Substitutions in a minibinder against a DUF4355 domain-containing protein

The target is a DUF4355 domain-containing protein from Lactobacillaceae.

Target sequence: MTEPAVDPNVNPDPAKEPGAEDKVTMTPEEFEAAKQEAAEKEAERRVAKVLSKKQAEWQEAKDKELEEAKSEAAKLAKMSAEERKAEEDKAKQELLDKREKELNMREYRYEAKHQLEENGLPDSFVDMVLSEDAETTKNNIGAIKAEFDKAIEAAVNEKLKGTTPKTGQGAGTKSALAEGLGL

Starting binder sequence: SKKLEKYFKKTRKRFKKYKKLVKKVIKAKKKPPSDPINARLDTDKFYLRLYLTMSQVMLNTAKSQGASKKFIKEIEKTIKEIKDAIKEIDAQ

Here is the predicted structure of the unmutated complex.
């Protein structure tokens, strides 16, 4: 079919415009094929648009999930590091406290032995009288000193009276007292 | 504490032996008392007071060291036994 000489486009020569000739020259079969092809292209374009939108939405959701997972992992790692540091600092402080306590007790022990010697008491009493509080150690030594001196005076007075029962008090008591006192 | 517990056990053993000796002296006094027996019991009371003071000091030291409840109860029981022995002499 030949197109009419009418030109349908914007420029001159209207009798030769392609739009007018196309409209006149199409067979019914060509028109239906073009219509169907246009419908398929529109359907493909709409499907592509929906898929592109869904892909963008999925990508955005995945990016959000990834950022949330990174944030949670960083939070957990930070908390774990802080907990480890706190445990390390506690363990270090406990070790330093233990060492200081050990050194202090060595010094207190030497002082207690010195005080026992000044009071005429055996060094073997140190474990009985020793305290982390120096005033308590002094008071313990003083209390022992007072009773020790009374017991010694009583033992001397009994000997000076010249009478010892055959029950063996002098030998058993003096020996037990001497061994307990480290004499 | 292990050193304190060892010392306390040694002291308690000696006190228990001495307590038996004091009971024999008290039994010997059942008749009209003689001056030697009374002098001996007076001396025994001074030794028992020394054991009492030593045990009281050990109790305080054990508490300050955080010793076991079992060990503390053993010291407290010994203190009571020493006090009872002194009371027995005073009742003469």
């Amino acid at each position: 079919m030949t197109e009419p000489a009418v030109d349908p486009n914007v420029n001159p020569d209207p009798a030769k415009e392609p739009g007018a000739e196309d409209k006149v020259t199409m067979t019914p079969e060509e028109f239906e094929a073009a219509k169907q092809e246009a419908a398929e292209k529109e359907a493909e374009r709409r499907v592509a648009k929906v898929l592109s939108k869904k892909q963008a939405e999925w990508q955005e959701a995945k990016d959000k999930e990834l950022e949330e997972a990174k944030s949670e992992a960083a939070k957990l790692a930070k908390m774990s590091a802080e907990e480890r540091k706190a445990e390390e600092d506690k363990a270090k402080q406990e070790l330093l406290d233990k060492r200081e306590k050990e050194l202090n007790m060595r010094e207190y022990r030497y002082e207690a032995k010195h005080q026992l010697e000044e009071n005429g008491l055996p060094d073997s009493f140190v474990d009985m009288v020793l305290s982390e509080d120096a005033e308590t150690t002094k008071n313990n030594i003083g209390a022992i000193k007072a009773e020790f001196d009374k017991a010694i005076e009583a033992a001397v007075n009994e000997k000076l009276k010249g009478t010892t029962p055959k029950t063996g008090q002098g030998a058993g008591t003096k020996s037990a007292l001497a061994e307990g006192l480290g004499l | 504490s292990k050193k304190l517990e060892k010392y306390f056990k040694k002291t308690r053993k000696r006190f228990k032996k001495y307590k038996k000796l004091v009971k024999k002296v008290i039994k010997a006094k059942k008749k009209p008392p003689s001056d030697p027996i009374n002098a001996r019991l007076d001396t025994d009371k001074f030794y028992l007071r020394l054991y009492l003071t030593m045990s009281q000091v050990m109790l305080n030291t054990a508490k300050s060291q955080g010793a076991s409840k079992k060990f503390i109860k053993e010291i407290e029981k010994t203190i009571k036994e020493i006090k009872d022995a002194i009371k027995e002499i005073d009742a003469q």

Binding has not been measured, and every structure and outcome described here is a computational prediction.

The starting binder serves as the template for the first design, L50A. Binder L50 lies in helix 2 and rests against target E147 and F148. The design ranks far lower than the template, and the binder can no longer be placed on the target with confidence. Alanine probably leaves empty a space that the larger nonpolar side chain of leucine fills.

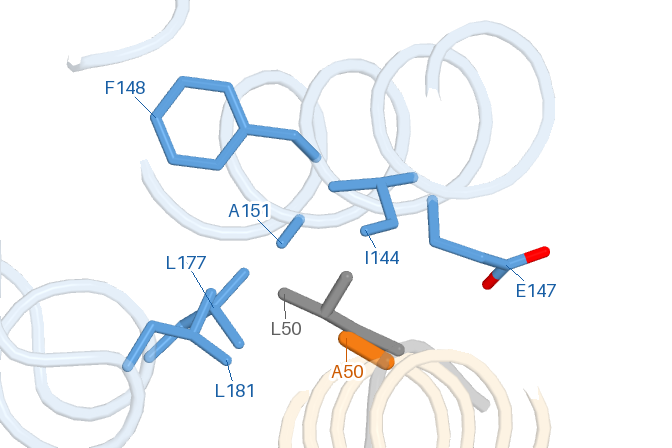
L50A near target I144, E147, F148 and A151, with the old side chain in gray, the new one in orange and target residues in blue. Each close-up shows one of several predicted models, with close polar atoms joined by dashes; some don't hold up in repeat predictions, and the text doesn't count them.

P36L replaces a proline in binder helix 2 that makes no consistent contact with the target. The predicted effect is strongly negative, and no reliable binding mode emerges. The contacts do not explain this result, although proline restricts the backbone and may help to shape this end of the helix.

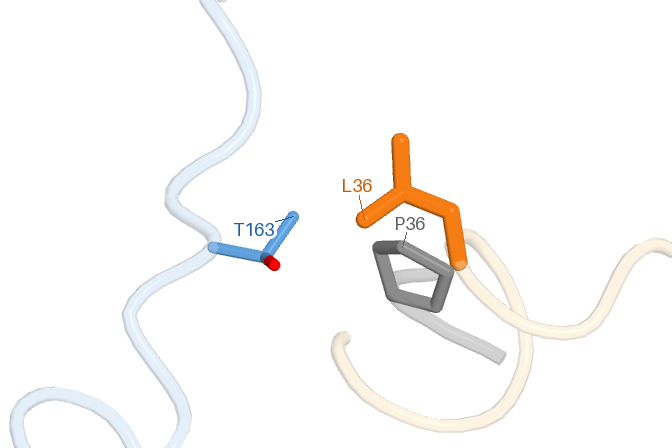
P36L overlaid on the template pose, beside target T163.

R49Q changes a helix 2 arginine that only grazes target E147. The modelled interface deteriorates. Q49 remains in marginal contact with E147, but elsewhere binder L50 loses target F148 and binder M54 loses target I144, while binder Y18 and Y47 gain target A176. The positive charge of arginine may complement the nearby glutamate and help to keep the helix seated, even without a salt bridge.

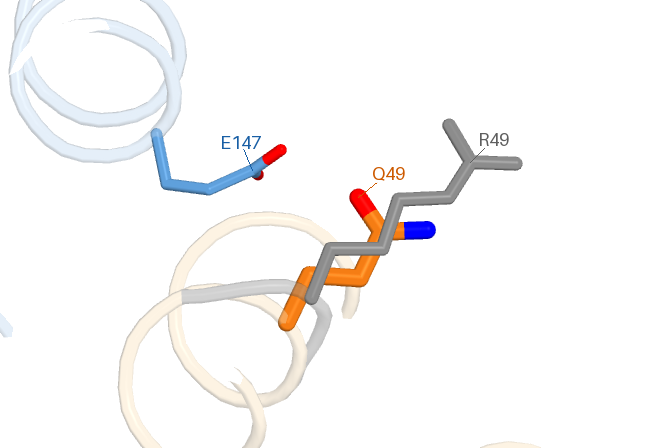
R49Q beside target E147.

In L50R, arginine takes the place of the binder leucine that contacts target E147 and F148. This substitution is expected to reduce affinity greatly, and the position of the binder becomes uncertain. Although E147 offers an opposite charge, the cost of burying arginine beside F148 probably dominates. Together with L50A, the result suggests that the site needs both bulk and nonpolar character.

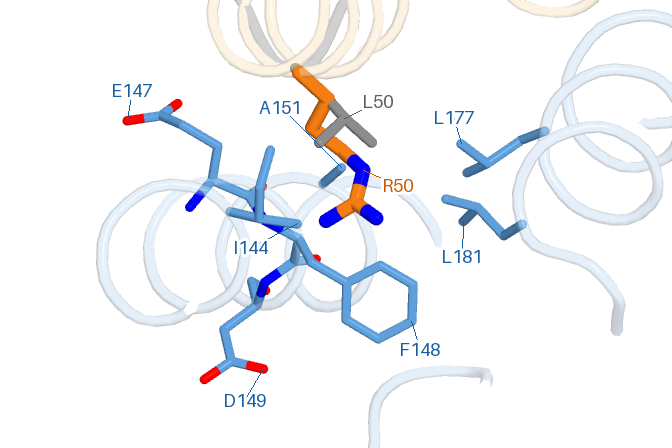
L50R overlaid on the template pose, among target I144, E147, F148, L177 and L181.

F46N and T61I are combined in helix 2. In the template, binder F46 lies against target K150 and A154, and binder T61 forms a hydrogen bond to the backbone of target M128. The pair is computed to be highly unfavorable and yields no dependable model of the complex. Asparagine removes an aromatic surface and isoleucine lacks the hydroxyl of threonine, so either change could be responsible.

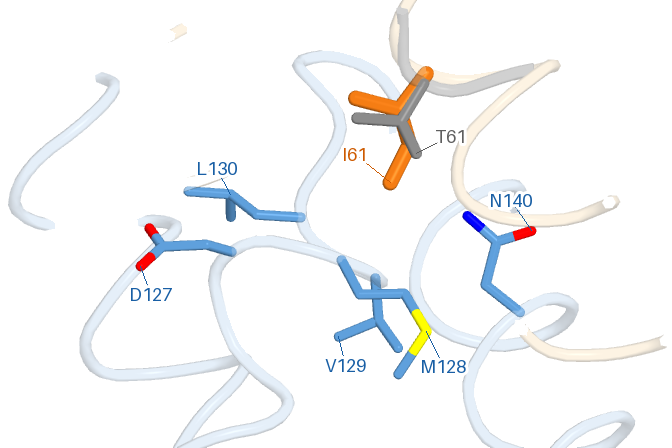
T61I overlaid on the template pose, near target M128, V129, L130 and N140.

R40Y alters a helix 2 arginine in slight contact with target E158 and T173. The design ranks far below the template, with no well-defined placement. Such light contacts hardly account for so large an effect. Possibly a flexible, positive side chain suits the acidic surroundings of E158 better than a rigid ring does.

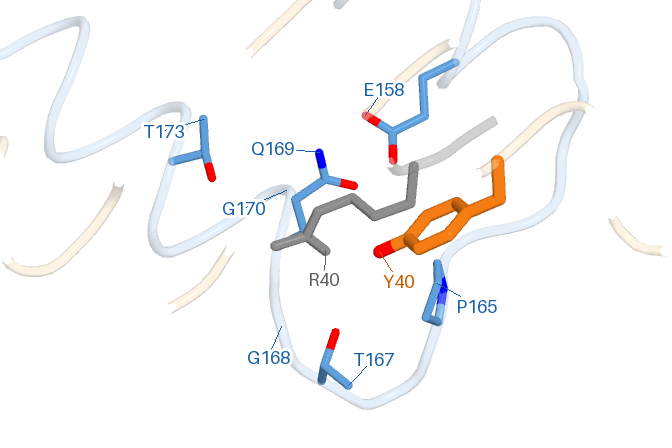
R40Y overlaid on the template pose, near target E158, P165, T167 and T173.

M58I and T61F change two helix 2 residues that meet target M128, the methionine through packing and the threonine through a hydrogen bond to the backbone. The modelled interface deteriorates sharply, to the point that new contacts cannot be assigned. Phenylalanine has no side-chain group to replace that bond, and branched isoleucine may fit less readily than flexible methionine, but their effects cannot be separated.

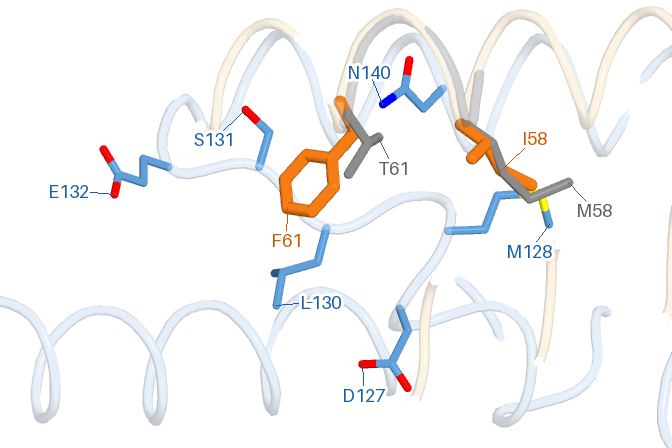
T61F and M58I overlaid on the template pose, near target D127, M128, L130 and N140.

Another helix 2 design pairs T43Y with V57M. Binder T43 touches target A154, while binder V57 sits among target M128, V129, N140 and I144. A large reduction in affinity is expected, and the predicted arrangement of the chains is unreliable. Both substitutions enlarge a side chain already in contact with the target, so crowding at one or both sites is plausible.

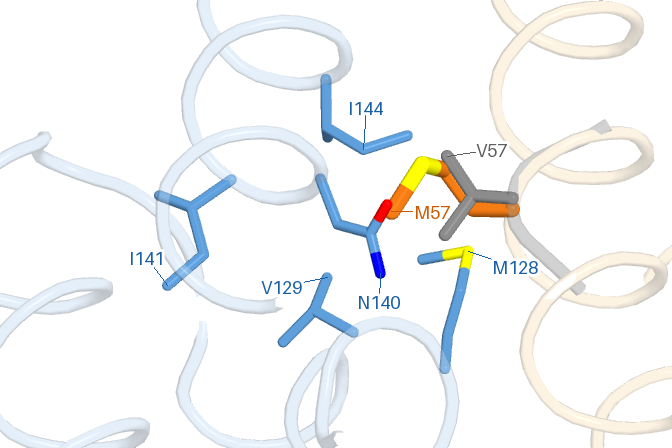
V57M overlaid on the template pose, among target M128, V129, N140 and I144.

Y7A in helix 1 is combined with T61N in helix 2. Binder Y7 rests on target F125 and M128, and binder T61 bonds to the backbone of M128. The design ranks far higher and becomes the template, carrying both substitutions forward. A7 contacts target D127 and M128, and N61 forms hydrogen bonds to the backbone of both target M128 and the loop residue L130. Elsewhere, binder A39 gains target E158 and binder V57 loses target M128. The asparagine amide can both donate and accept hydrogen bonds, which probably suits this stretch of backbone, while alanine may let helix 1 approach more closely. Neither substitution can be credited alone.

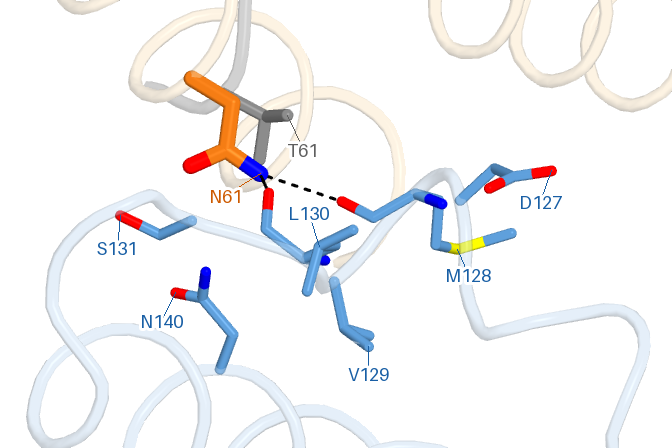
T61N near target M128, V129, L130 and N140.

T53V and N61K are made together in helix 2. Binder T53 contacts target A143, I144 and E147, and binder N61 holds the backbone of target M128 and L130. The predicted effect is strongly negative, leaving the binding mode unresolved. Valine resembles threonine in shape but has no hydroxyl, and lysine is longer than asparagine and cannot accept a hydrogen bond through its charged side chain. Either difference may matter.

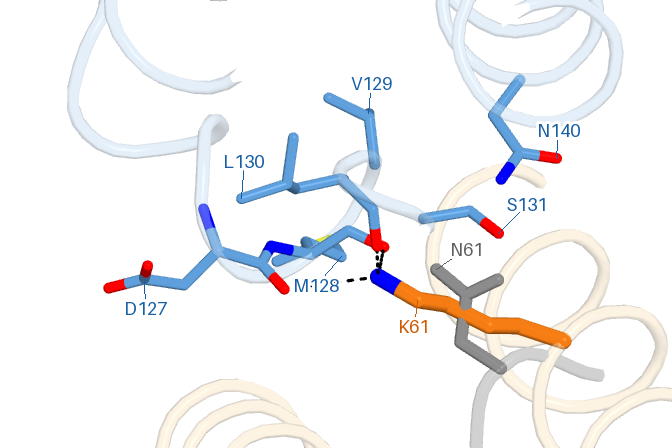
N61K near target D127, M128, L130 and N140.

Y51A and Q65A shorten two helix 2 side chains. Binder Y51 forms a hydrogen bond to the backbone of target G180, whereas binder Q65 only brushes target L130. The combination is computed to be highly unfavorable, and no trustworthy complex is obtained. Loss of the tyrosine is the likelier cause given its more definite contact, although this design does not isolate it.

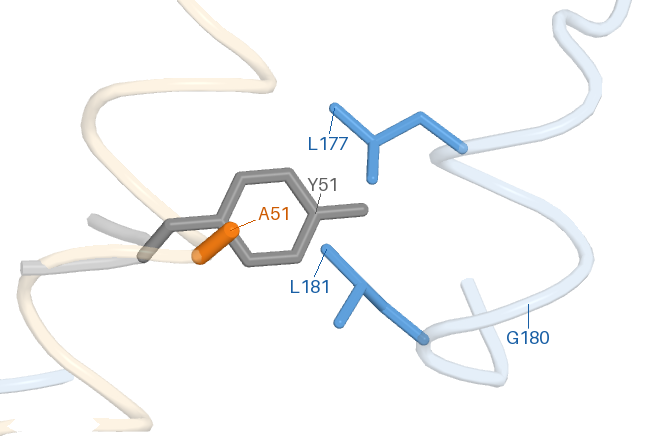
Y51A near target L177, G180 and L181.

A39D places a carboxylate in helix 2, where alanine lies against target E158. The design ranks lower than the template. D39 forms a salt bridge with target K161, but it also brings negative charge toward E158. Repulsion, or the cost of stripping water from the aspartate, may outweigh the new pairing.

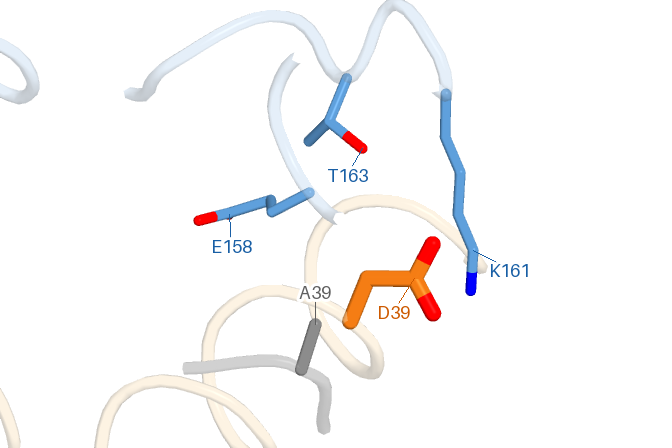
A39D near target E158, K161 and T163.

T53N changes only the binder threonine that contacts target A143, I144 and E147. The modelled interface deteriorates severely, and the binder has no clear position on the target. The longer, more polar amide probably fits poorly against this helical surface. T53V also belongs to a design that ranks far lower, so threonine may contribute both shape and hydroxyl, though N61K confounds that comparison.

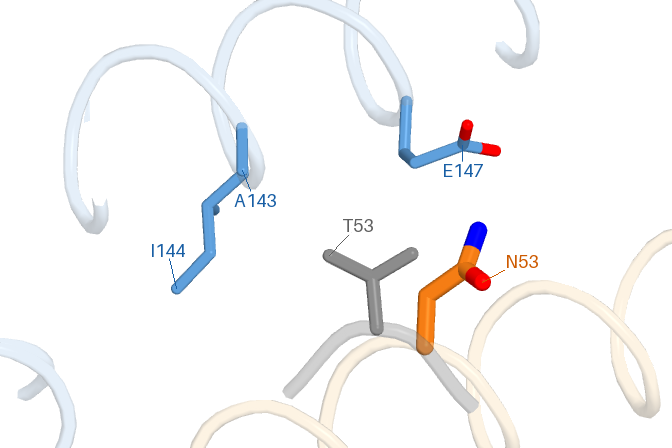
T53N beside target A143, I144 and E147.

Y47F removes the hydroxyl from a helix 2 tyrosine that touches target L177, G180 and L181. The substitution is expected to enhance affinity, and this design becomes the template. F47 retains those contacts and adds target A151, A155 and A176, while binder A39 and T43 lose their respective packing and hydrogen bond with target E158. Without the hydroxyl, the ring probably settles more easily into this largely nonpolar pocket.

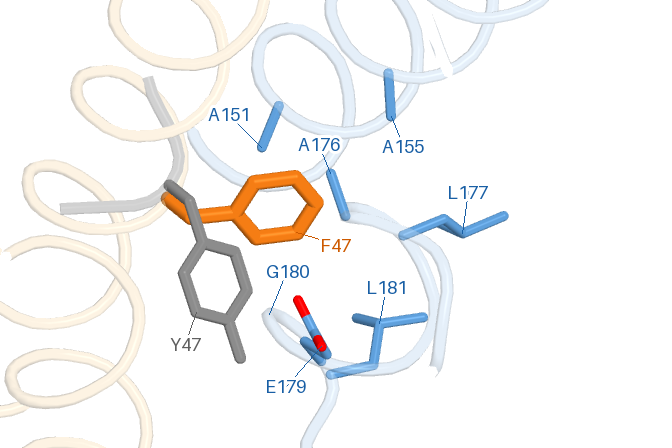
Y47F among target A151, A155, A176, L177, G180 and L181.

V57N and N61V exchange two helix 2 residues. Binder V57 lies against target N140 and I144, and binder N61 now forms hydrogen bonds to target N140 as well as to the backbone of M128 and L130. The design ranks far lower, and its contacts cannot be predicted reliably. The exchange puts a polar group beside I144 and a nonpolar one at the hydrogen-bonding site, and either mismatch could explain the result.

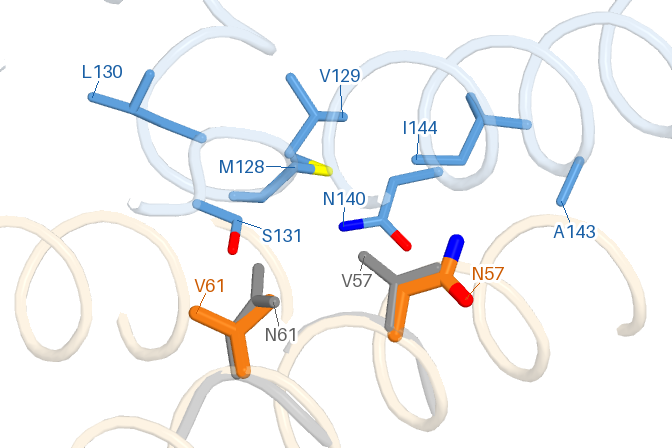
N61V and V57N overlaid on the template pose, near target M128, L130, N140 and I144.

F47I replaces the binder ring that contacts target A151, A155, A176, L177, G180 and L181. The predicted effect is about neutral, and the template keeps F47. I47 contacts only L177. Binder A39 gains target E158 and K161 and binder T43 recovers its hydrogen bond to E158, whereas binder Y18 loses target E179 and binder V57 loses target I144. The gains may offset the lost packing, which suggests that a nonpolar residue here need not be aromatic.

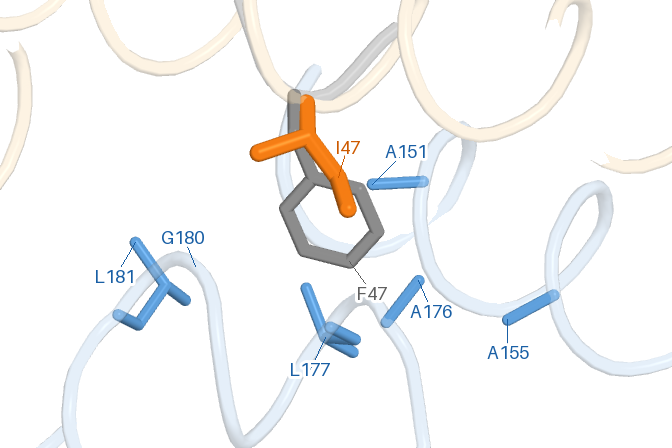
F47I among target A151, A155, A176, L177, G180 and L181.

F46S puts a small polar residue in place of the helix 2 phenylalanine that lies across target K150, A151 and A154. The design ranks about level with the template, which is retained. S46 touches only A151, binder T43 gains a hydrogen bond to target E158, and binder F47 loses target A155. The ring at position 46 thus appears dispensable. This points toward T61I as the cause in the earlier F46N and T61I pair, although serine and asparagine need not behave alike.

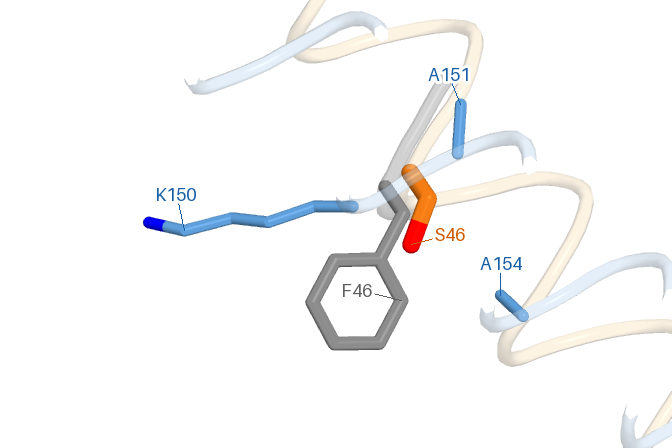
F46S beside target K150, A151 and A154.

R40K and V57L are both conservative substitutions in helix 2. In the current template, binder R40 contacts target E158 and A176 and forms a salt bridge with target E179, while binder V57 meets target N140 and I144. The pair is computed to be highly unfavorable, with no credible binding mode. Lysine keeps the charge but lacks the broad guanidinium group, and leucine stays nonpolar but is larger than valine. Side-chain shape therefore seems to matter at one or both positions.

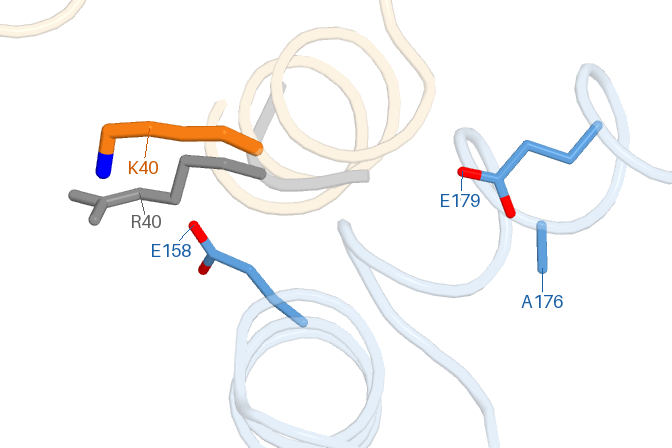
R40K near target E158, A176 and E179.

The best design overall carries Y7A, Y47F and T61N. It ranks far higher than the starting binder, and its interface is predicted with confidence.

Final binder sequence: SKKLEKAFKKTRKRFKKYKKLVKKVIKAKKKPPSDPINARLDTDKFFLRLYLTMSQVMLNNAKSQGASKKFIKEIEKTIKEIKDAIKEIDAQ

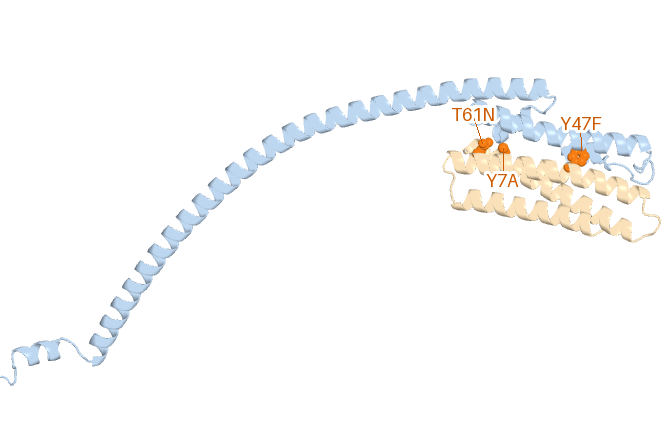
The whole final complex, with the target in pale blue, the binder in pale orange and the side chains that differ from the start as orange spheres.

The predictions favor a binder whose helix 2 presents a nonpolar face with specific polar contacts along it. Binder position 50 favors leucine, against target E147 and F148, over alanine or arginine. Binder position 47 favors phenylalanine over tyrosine in the pocket around target L177, and isoleucine does about as well as phenylalanine. Compact residues, T53 and V57, suit the surface around target I144, although the evidence for V57 comes only from paired substitutions. Binder M54 and M58 cover target M128, while position 46 tolerates serine.

Among the polar contacts, the predictions favor asparagine at binder position 61, bonded to target N140 and the backbone of M128 and L130, in combination with alanine at binder position 7. They also favor keeping binder R40 near target E158 and E179, binder R49 near target E147 and, less certainly, binder Y51 at the backbone of target G180. Binder P36, which meets target T163 in the final model, is best retained. The predictions argue against aspartate at position 39 and asparagine at position 53 and, on the evidence of paired substitutions, against larger or polar residues at position 57 and nonpolar residues or lysine at position 61.